# Side chains at the interface of a minibinder and RusA

The target was the crossover junction endodeoxyribonuclease RusA from Bifidobacterium: MGFMTYDFDIPGEPVAKGRPRFYGYRAVTPQHTRDAEELVRNQFHMFYPHAEPLDGDVMMILMFYKGRHGKPDLDNLEKLVKDALNGLAYVDDQQVKLTLCAMLEPDRMAWGQRAKRLVKRRQGMPLTYGGNPYEPHTEIHIEPLHDIHGGLESLVRNTKEMISDVGNQPEYR

The starting design was a 66-residue minibinder: GVRIEYDPDEAVLRVRVALPNAPLILSIRIGDPPPEIVELVREVAELTAERYERRNERYLRARRGR

Predicted structure:
């Protein structure tokens, strides 16, 4: 039971759960929300075409790499992903008892091409975090949660492993 | 630093880490955390911030007076 984990990513700018629109007495989810949820589902199926939903308690780690500062807020980014994975990664998102979400926004400053100093980022410059190029995306990790203490220790362990791997990763020039 | 605030209405620990280039915003959704759970969450937040700082090491350490 505790051996099934899901690790996958969603390309593109992270999208938040939008407010429903009302047509008479009927609530309708906005198109941009529906499209973003479909992308999450399609990416999950691409990585795990034969997965069965986890049926016990679940923990999640969500890392949002944004292309801009400000909205959307972290809670609404989390909601979109959780709603999209109902019936796929888990039967019902009420199974998710522990979630870590992190939100990264891009550097406001970039190394100037003409001036040999940091300057304000302008249109056409690549997005960076700490000088390292990236594209907006979302990283998703899902695993069974056997108990809350064990889940928090798993968060610590996963983060420590990622720190160790940074020291071994190739540099880009 | 790391600032941690518990929101009892949402059952979430909200974490803000002040980094030179961009703040790291975290939330950890966990119900009714006893003190030992809060300490583990603080450790997770510190490690997450360290991970982000290591990804920025080339950039951030040069800015801090290297």
């Amino acid at each position: 039971m505790g051996f099934m984990t899901y690790d996958f990513d969603i390309p593109g700018e992270p999208v938040a759960k939008g407010r429903p629109r009302f047509y008479g007495y009927r609530a309708v989810t906005p198109q941009h929300t529906r499209d973003a949820e479909e992308l999450v589902r399609n990416q999950f199926h691409m990585f795990y075409p034969h997965a069965e939903p986890l049926d016990g308690d679940v923990m999640m780690i969500l890392m949002f790499y944004k292309g801009r500062h400000g909205k959307p807020d972290l809670d609404n980014l989390e909601k979109l992903v959780k709603d999209a994975l109902n019936g796929l990664a888990y039967v019902d998102d009420q199974q998710v008892k522990l979630t870590l979400c992190a939100m990264l926004e891009p550097d406001r400053m970039a190394w100037g091409q003409r001036a040999k100093r940091l300057v304000k980022r302008r249109q056409g410059m690549p997005l960076t975090y700490g000088g390292n190029p990236y594209e907006p995306h979302t990283e998703i990790h899902i695993e069974p949660l056997h108990d809350i203490h064990g889940g928090l220790e798993s968060l610590v362990r996963n983060t420590k492993e990622m720190i160790s791997d940074v020291g071994n990763q190739p540099e880009y020039r | 630093g790391v600032r941690i605030e518990y929101d009892p209405d949402e059952a979430v620990l909200r974490v803000r880490v002040a980094l030179p280039n961009a703040p790291l915003i975290l939330s950890i959704r966990i119900g009714d955390p006893p003190p030992e759970i809060v300490e583990l969450v603080r450790e997770v937040a510190e490690l997450t911030a360290e991970r982000y700082e290591r990804r920025n090491e080339r950039y951030l350490r040069a800015r801090r007076g290297r």

The site had two main parts. The binder's third strand paired, backbone to backbone, with the target strand running from Thr99 to Met103. The binder's helix lay against a largely nonpolar helical face of the target that included Leu152, Val156 and Ile163. Beside the paired strands, binder Arg14 and Arg29 formed salt bridges with target Asp75.

All structures and effects on binding described here were predicted by computation, not measured in a laboratory.

## The middle of the helix and the pairing strand

The R51Y substitution improved predicted engagement of the target relative to the starting design. Binder Arg51 had rested on target Ile163, whereas tyrosine also reached Met162 and Val166. An aromatic ring probably suited this nonpolar patch better than a charged side chain. Contacts shifted along the strand too, where binder Ile25 met target Leu74 and binder Leu26 replaced Ile28 against target Leu100. This mutant became the best design so far.

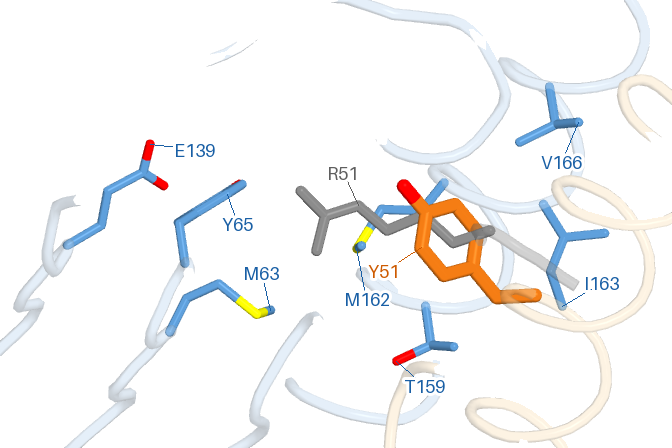
R51Y beside target Met162, Ile163 and Val166, with the old side chain in gray, the new one in orange and target residues in blue. In every panel, a dashed line is a polar contact in that particular model; the text follows the consensus of the predictions, so the two can differ.

Following L26Q, the complex was predicted to be far less stable, so leucine was retained. Binder Leu26 had packed against target Leu100, while glutamine lay against Ala102 instead. Burying an amide is costly unless it finds hydrogen-bond partners, which may explain why it fared poorly on this nonpolar face of the strand.

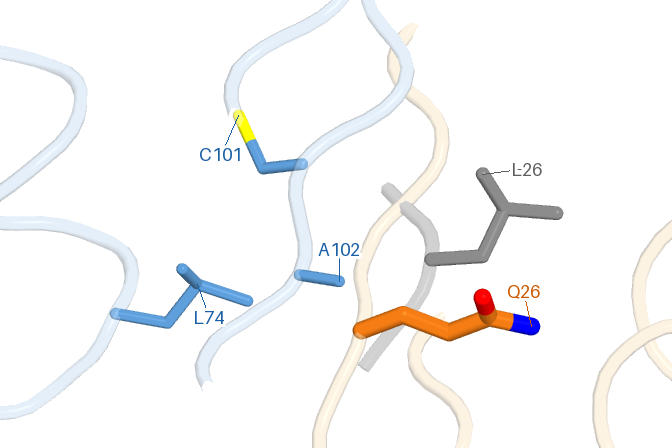
L26Q with target Leu74, Cys101 and Ala102, the old binder overlaid on the new pose.

Modelled engagement by the mutant carrying R16K and I28Y remained about the same, and neither substitution was kept. Binder Lys16 lacked the salt bridge that arginine had made with target Asp75. Binder Tyr28 lay on target Leu100, giving up isoleucine's contacts with Leu98, Ile148 and Leu152. Either both changes were tolerated or their effects offset each other.

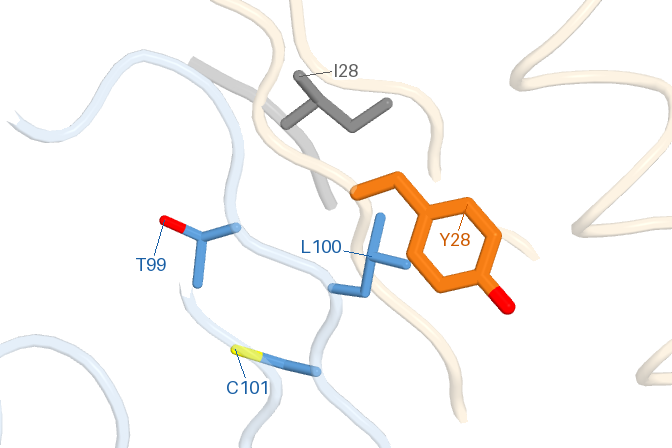
I28Y with target Thr99, Leu100 and Cys101, the old binder overlaid on the new pose.

## The end of the helix and the sheet near target Asp75

The A62R substitution reduced predicted engagement relative to the best design so far and was dropped. Binder Ala62 had only grazed target Tyr172, and arginine merely brushed Gly131, Glu171 and Tyr172, forming no salt bridge. These marginal contacts did not explain the loss.

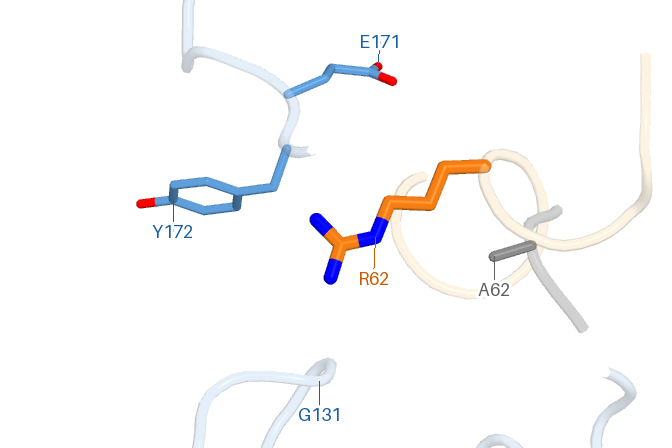
A62R near target Gly131, Glu171 and Tyr172.

Following S27N, the modelled complex was less stable, and serine stayed. The backbone of binder Ser27 had hydrogen-bonded to target Thr99. Asparagine touched target Leu74 and bonded to Asp75, but its backbone paired with Cys101, as this position had in the starting design. The strands had apparently slipped by two residues from their alignment in the R51Y mutant, which may have outweighed the new contacts.

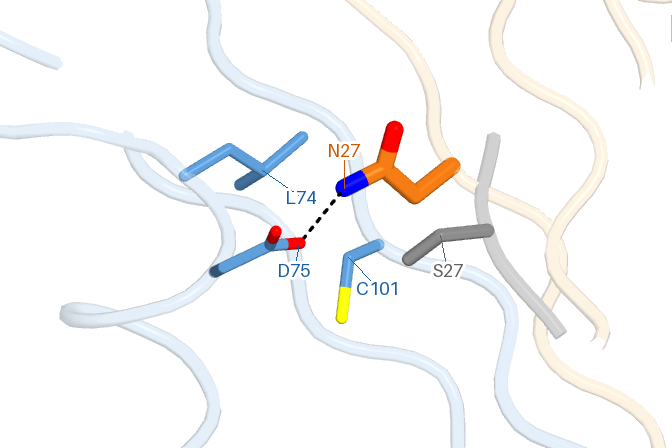
S27N with target Leu74, Asp75 and Cys101, the old binder overlaid on the new pose.

With R16Y and R61Y together, predicted engagement waned, and the pair was discarded. Binder Tyr16 lost the salt bridge to target Asp75, while binder position 61 had no lasting target contact before or after. The mutant containing R16K had lost the same bridge without a net penalty, so that loss alone was an incomplete explanation.

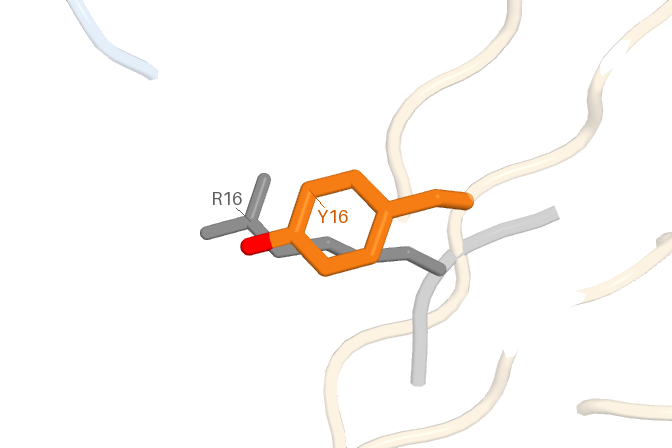
R16Y with the old binder overlaid on the new pose and no target residue near enough to be drawn.

The I25M substitution lowered computed engagement and was not kept. Binder Ile25 had leaned on target Leu74 and paired with the backbone of Cys101, whereas methionine both packed and paired with Met103. This was the same slippage seen with S27N. Isoleucine, whose branched side chain favors strands, may have helped hold the alignment.

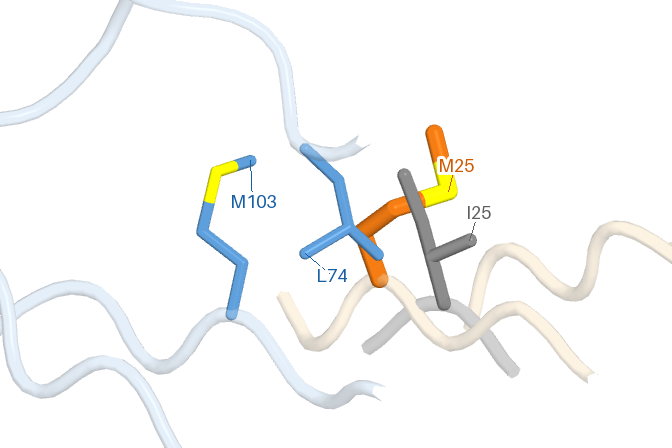
I25M with target Leu74 and Met103, the old binder overlaid on the new pose.

## Along the target helix

Following L47A, the complex was predicted to be far less stable, and leucine was retained. Binder Leu47 had nestled among target Val156, Thr159, Lys160 and Ile163, while alanine made no persistent contact. Its methyl group was presumably too short to fill the space between the helices.

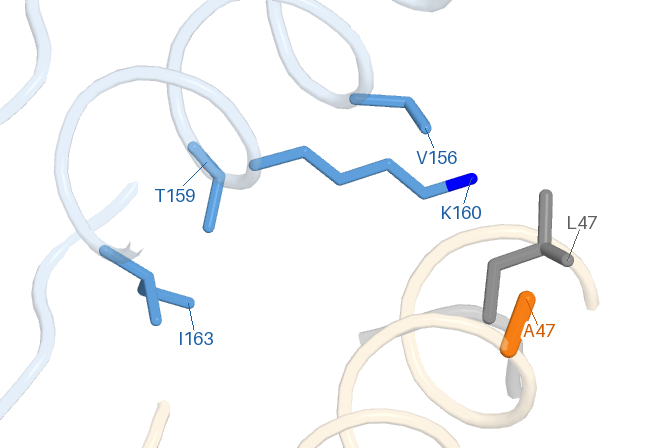
L47A facing target Val156, Thr159, Lys160 and Ile163.

Predicted engagement by the mutant carrying L40F and R58M fell sharply, and neither was carried forward. Binder Phe40 kept leucine's contact with target Leu152 but lost His149. Binder Met58 still touched target Val166 but could not replace arginine's hydrogen bonds to the backbone of Gln169 and Pro170. Either an ill-fitting ring or the missing bonds could have been responsible.

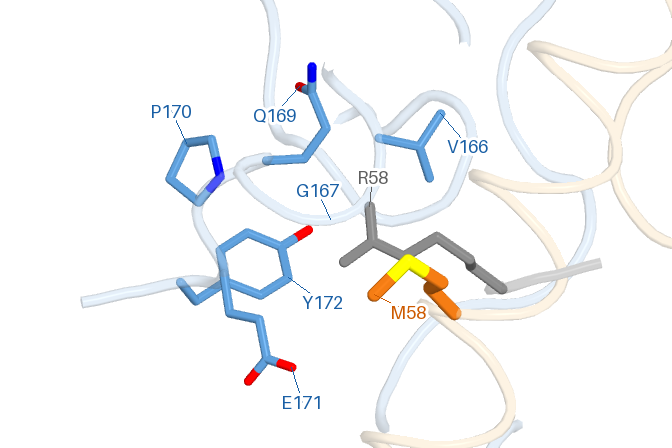
R58M near target Val166, Gln169, Pro170 and Glu171.

Together, E43G and R61D reduced modelled engagement relative to the best design so far and were set aside. Binder Glu43 had lain against target Val156, a contact glycine lost, while binder position 61 again made no steady contact. Glycine may also have loosened the helix, although the effects of the two substitutions could not be separated.

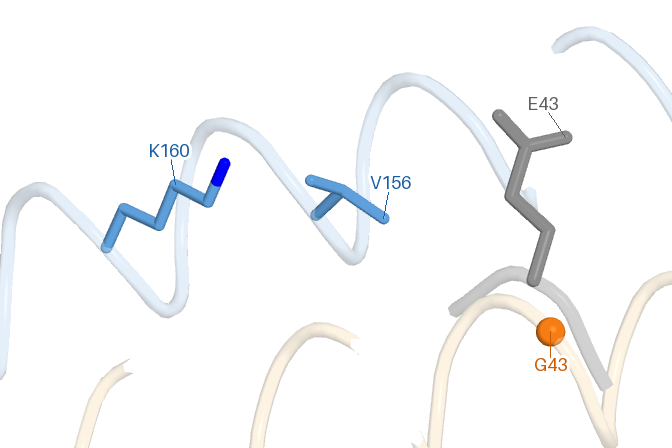
E43G opposite target Val156 and Lys160.

Following I28W, the computed complex was much less stable, so isoleucine stayed. Binder Ile28 had bridged target Leu98 on the strand and Ile148 and Leu152 on the helix. Tryptophan touched target Leu98, Leu100, Leu152 and Leu155, but both it and binder Ile30 lost target Ile148. Tyrosine had been tolerated here alongside R16K, so the still larger indole may have exceeded the room available.

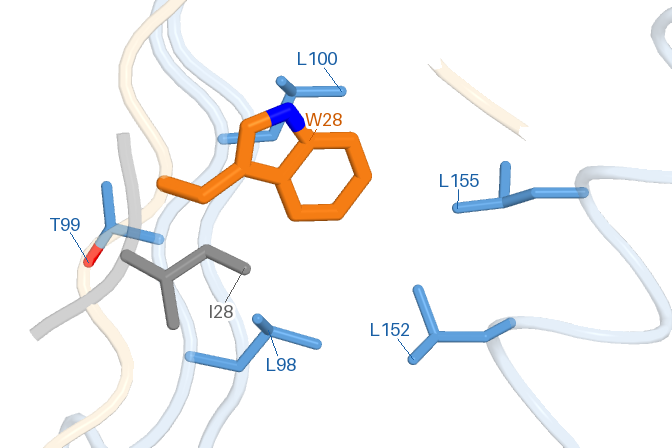
I28W among target Leu98, Leu100, Leu152 and Leu155, the old binder overlaid on the new pose.

Predicted engagement by the V41G mutant intensified greatly, making it the best design so far, with R51Y retained. Binder Val41 had pressed on target Leu152, which glycine scarcely reached, and no other contact changed. The contacts therefore did not explain the gain. Removing a branched side chain may have relieved crowding between the helices.

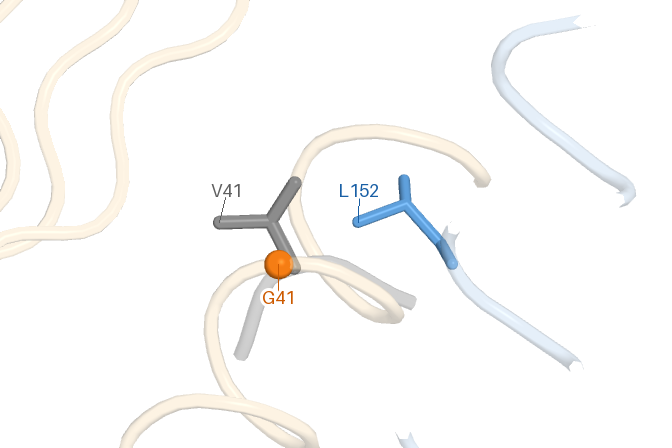
V41G beside target Leu152.

## The entry to the strand and the edges of the site

The N21L substitution left predicted engagement comparable to that of the best design so far and was not adopted. Binder Asn21 had made a backbone hydrogen bond with target Glu105. Leucine bonded through its backbone to target Arg108 instead and packed against Asp107, Met109 and Gly130. Contacts elsewhere were both gained and lost, suggesting an exchange of similarly favorable arrangements.

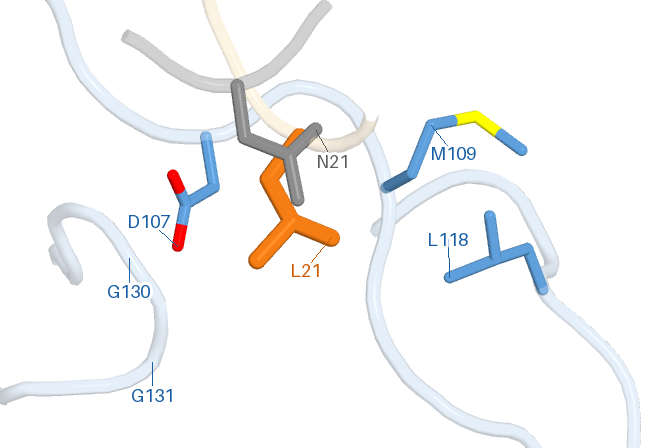
N21L with target Asp107, Met109 and Gly130, the old binder overlaid on the new pose.

Following L26N and R63W, the modelled complex was far less stable, and both were rejected. Binder Asn26 traded target Leu100 for Ala102, just as glutamine had. Binder Trp63 kept arginine's contact with target Leu118 but exchanged Trp111 for Met109. The resemblance to L26Q suggested that a polar residue at position 26 was again costly, though tryptophan could have contributed.

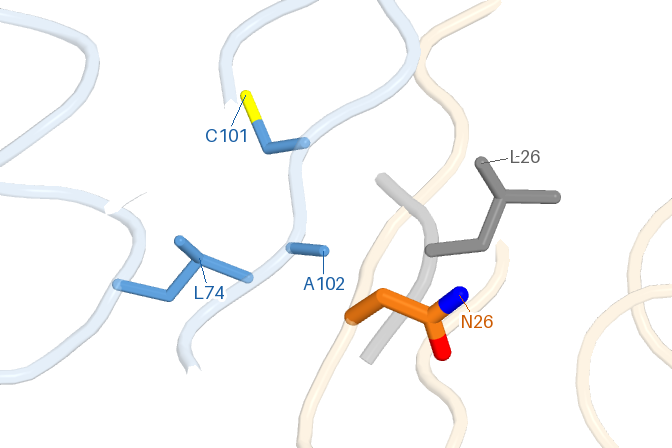
L26N with target Leu74, Cys101 and Ala102, the old binder overlaid on the new pose.

With P23Q and R63I, predicted engagement strengthened, and both joined the best design so far. Binder Gln23 preserved proline's packing and backbone bond with target Met103 but no longer touched Glu105. Binder Ile63 kept target Leu118 and lost Trp111. Elsewhere, binder Asn21, Ile25 and Tyr59 gained contacts with target His69, Asp75 and Asp107, respectively. Removing proline may have relaxed the strand, and isoleucine may have suited its nonpolar neighbor, but neither was tested alone.

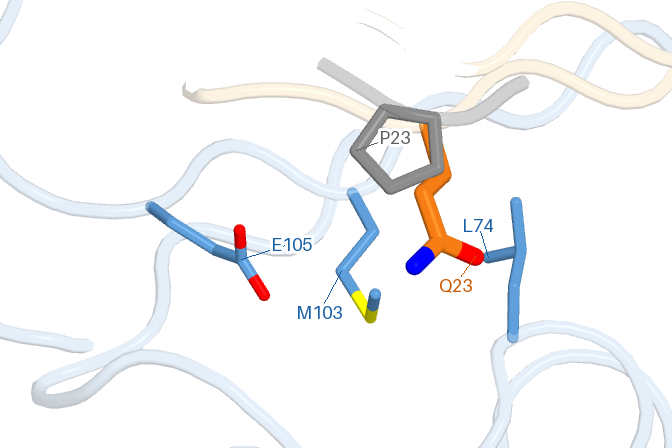
P23Q near target Leu74, Met103 and Glu105.

The R58N substitution gave computed engagement comparable to that of the best design so far, and arginine stayed. Binder Arg58 had hydrogen-bonded to the backbone of target Val166, Gln169 and Pro170, whereas asparagine only skimmed Val166. Those bonds apparently added little. This cast suspicion on L40F in the earlier pairing with R58M, although the background and the replacement both differed.

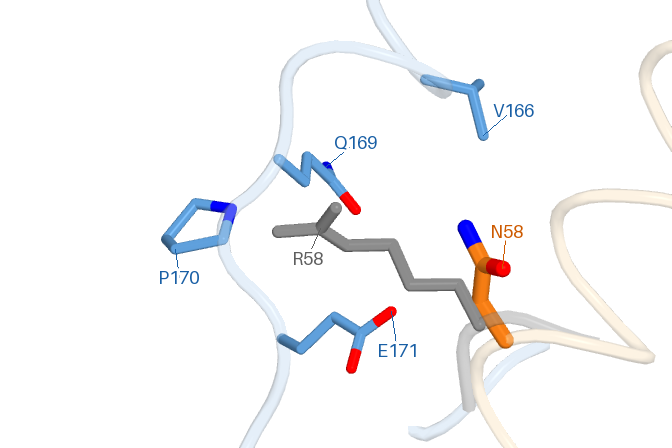
R58N near target Val166, Gln169, Pro170 and Glu171.

Following N21T and E43Y, the complex was predicted to be about equally stable, and neither was kept. Binder Thr21 retained the backbone bond to target Glu105 while moving its packing from His69 to Tyr129. Binder Tyr43 stayed on target Val156 and replaced glutamate's salt bridge to Lys160 with packing and a hydrogen bond. Unlike glycine, tyrosine still covered this surface, which may explain why it was tolerated.

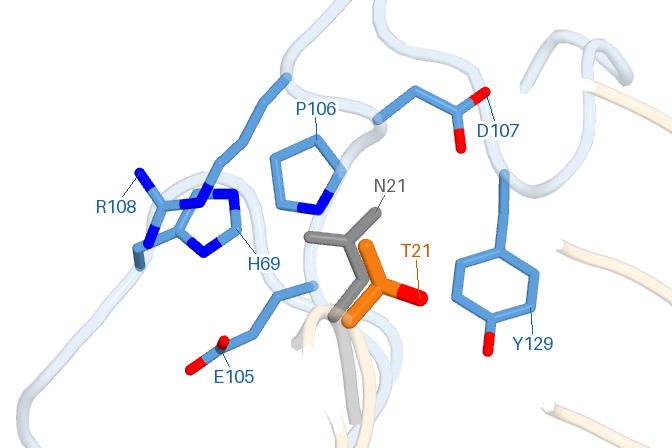
N21T near target His69, Glu105 and Tyr129.

## What the target wants from a binder

The best design overall combined P23Q, V41G, R51Y and R63I, and was predicted to bind far better than the start.

Its sequence was: GVRIEYDPDEAVLRVRVALPNAQLILSIRIGDPPPEIVELGREVAELTAEYYERRNERYLRAIRGR

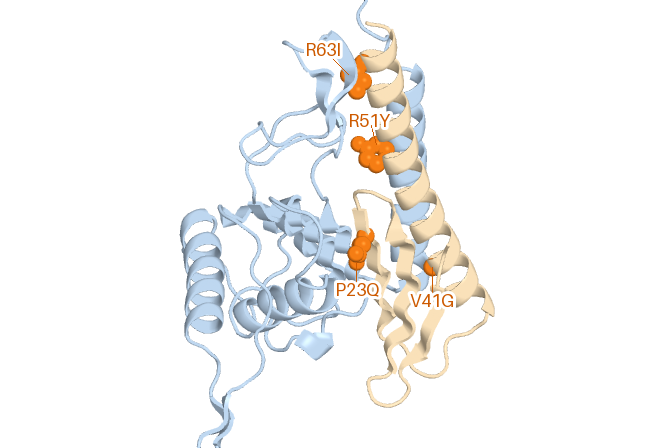
The whole final complex, with the target in pale blue, the binder in pale orange and side chains that differ from the start as orange spheres.

The predictions favored a binder strand whose positions 23, 25 and 27 paired with target Met103, Cys101 and Thr99. Along that binder strand they preferred isoleucine at 25, leucine at 26 against target Leu100, a small serine at 27, and something smaller than tryptophan at 28. Amide side chains at 26 accompanied large losses.

On the binder helix, the predictions favored leucine at 47 and tyrosine at 51 to cover the target surface from Val156 to Val166, with glycine preferred to valine at 41. Evidence from paired substitutions, which was less certain, supported leucine at binder position 40, a side chain at 43 long enough to reach target Val156, and binder Gln23 together with Ile63. Binder positions 21 and 58 were more permissive. The changes most clearly disfavored were making position 26 polar, overfilling position 28 and trimming position 47.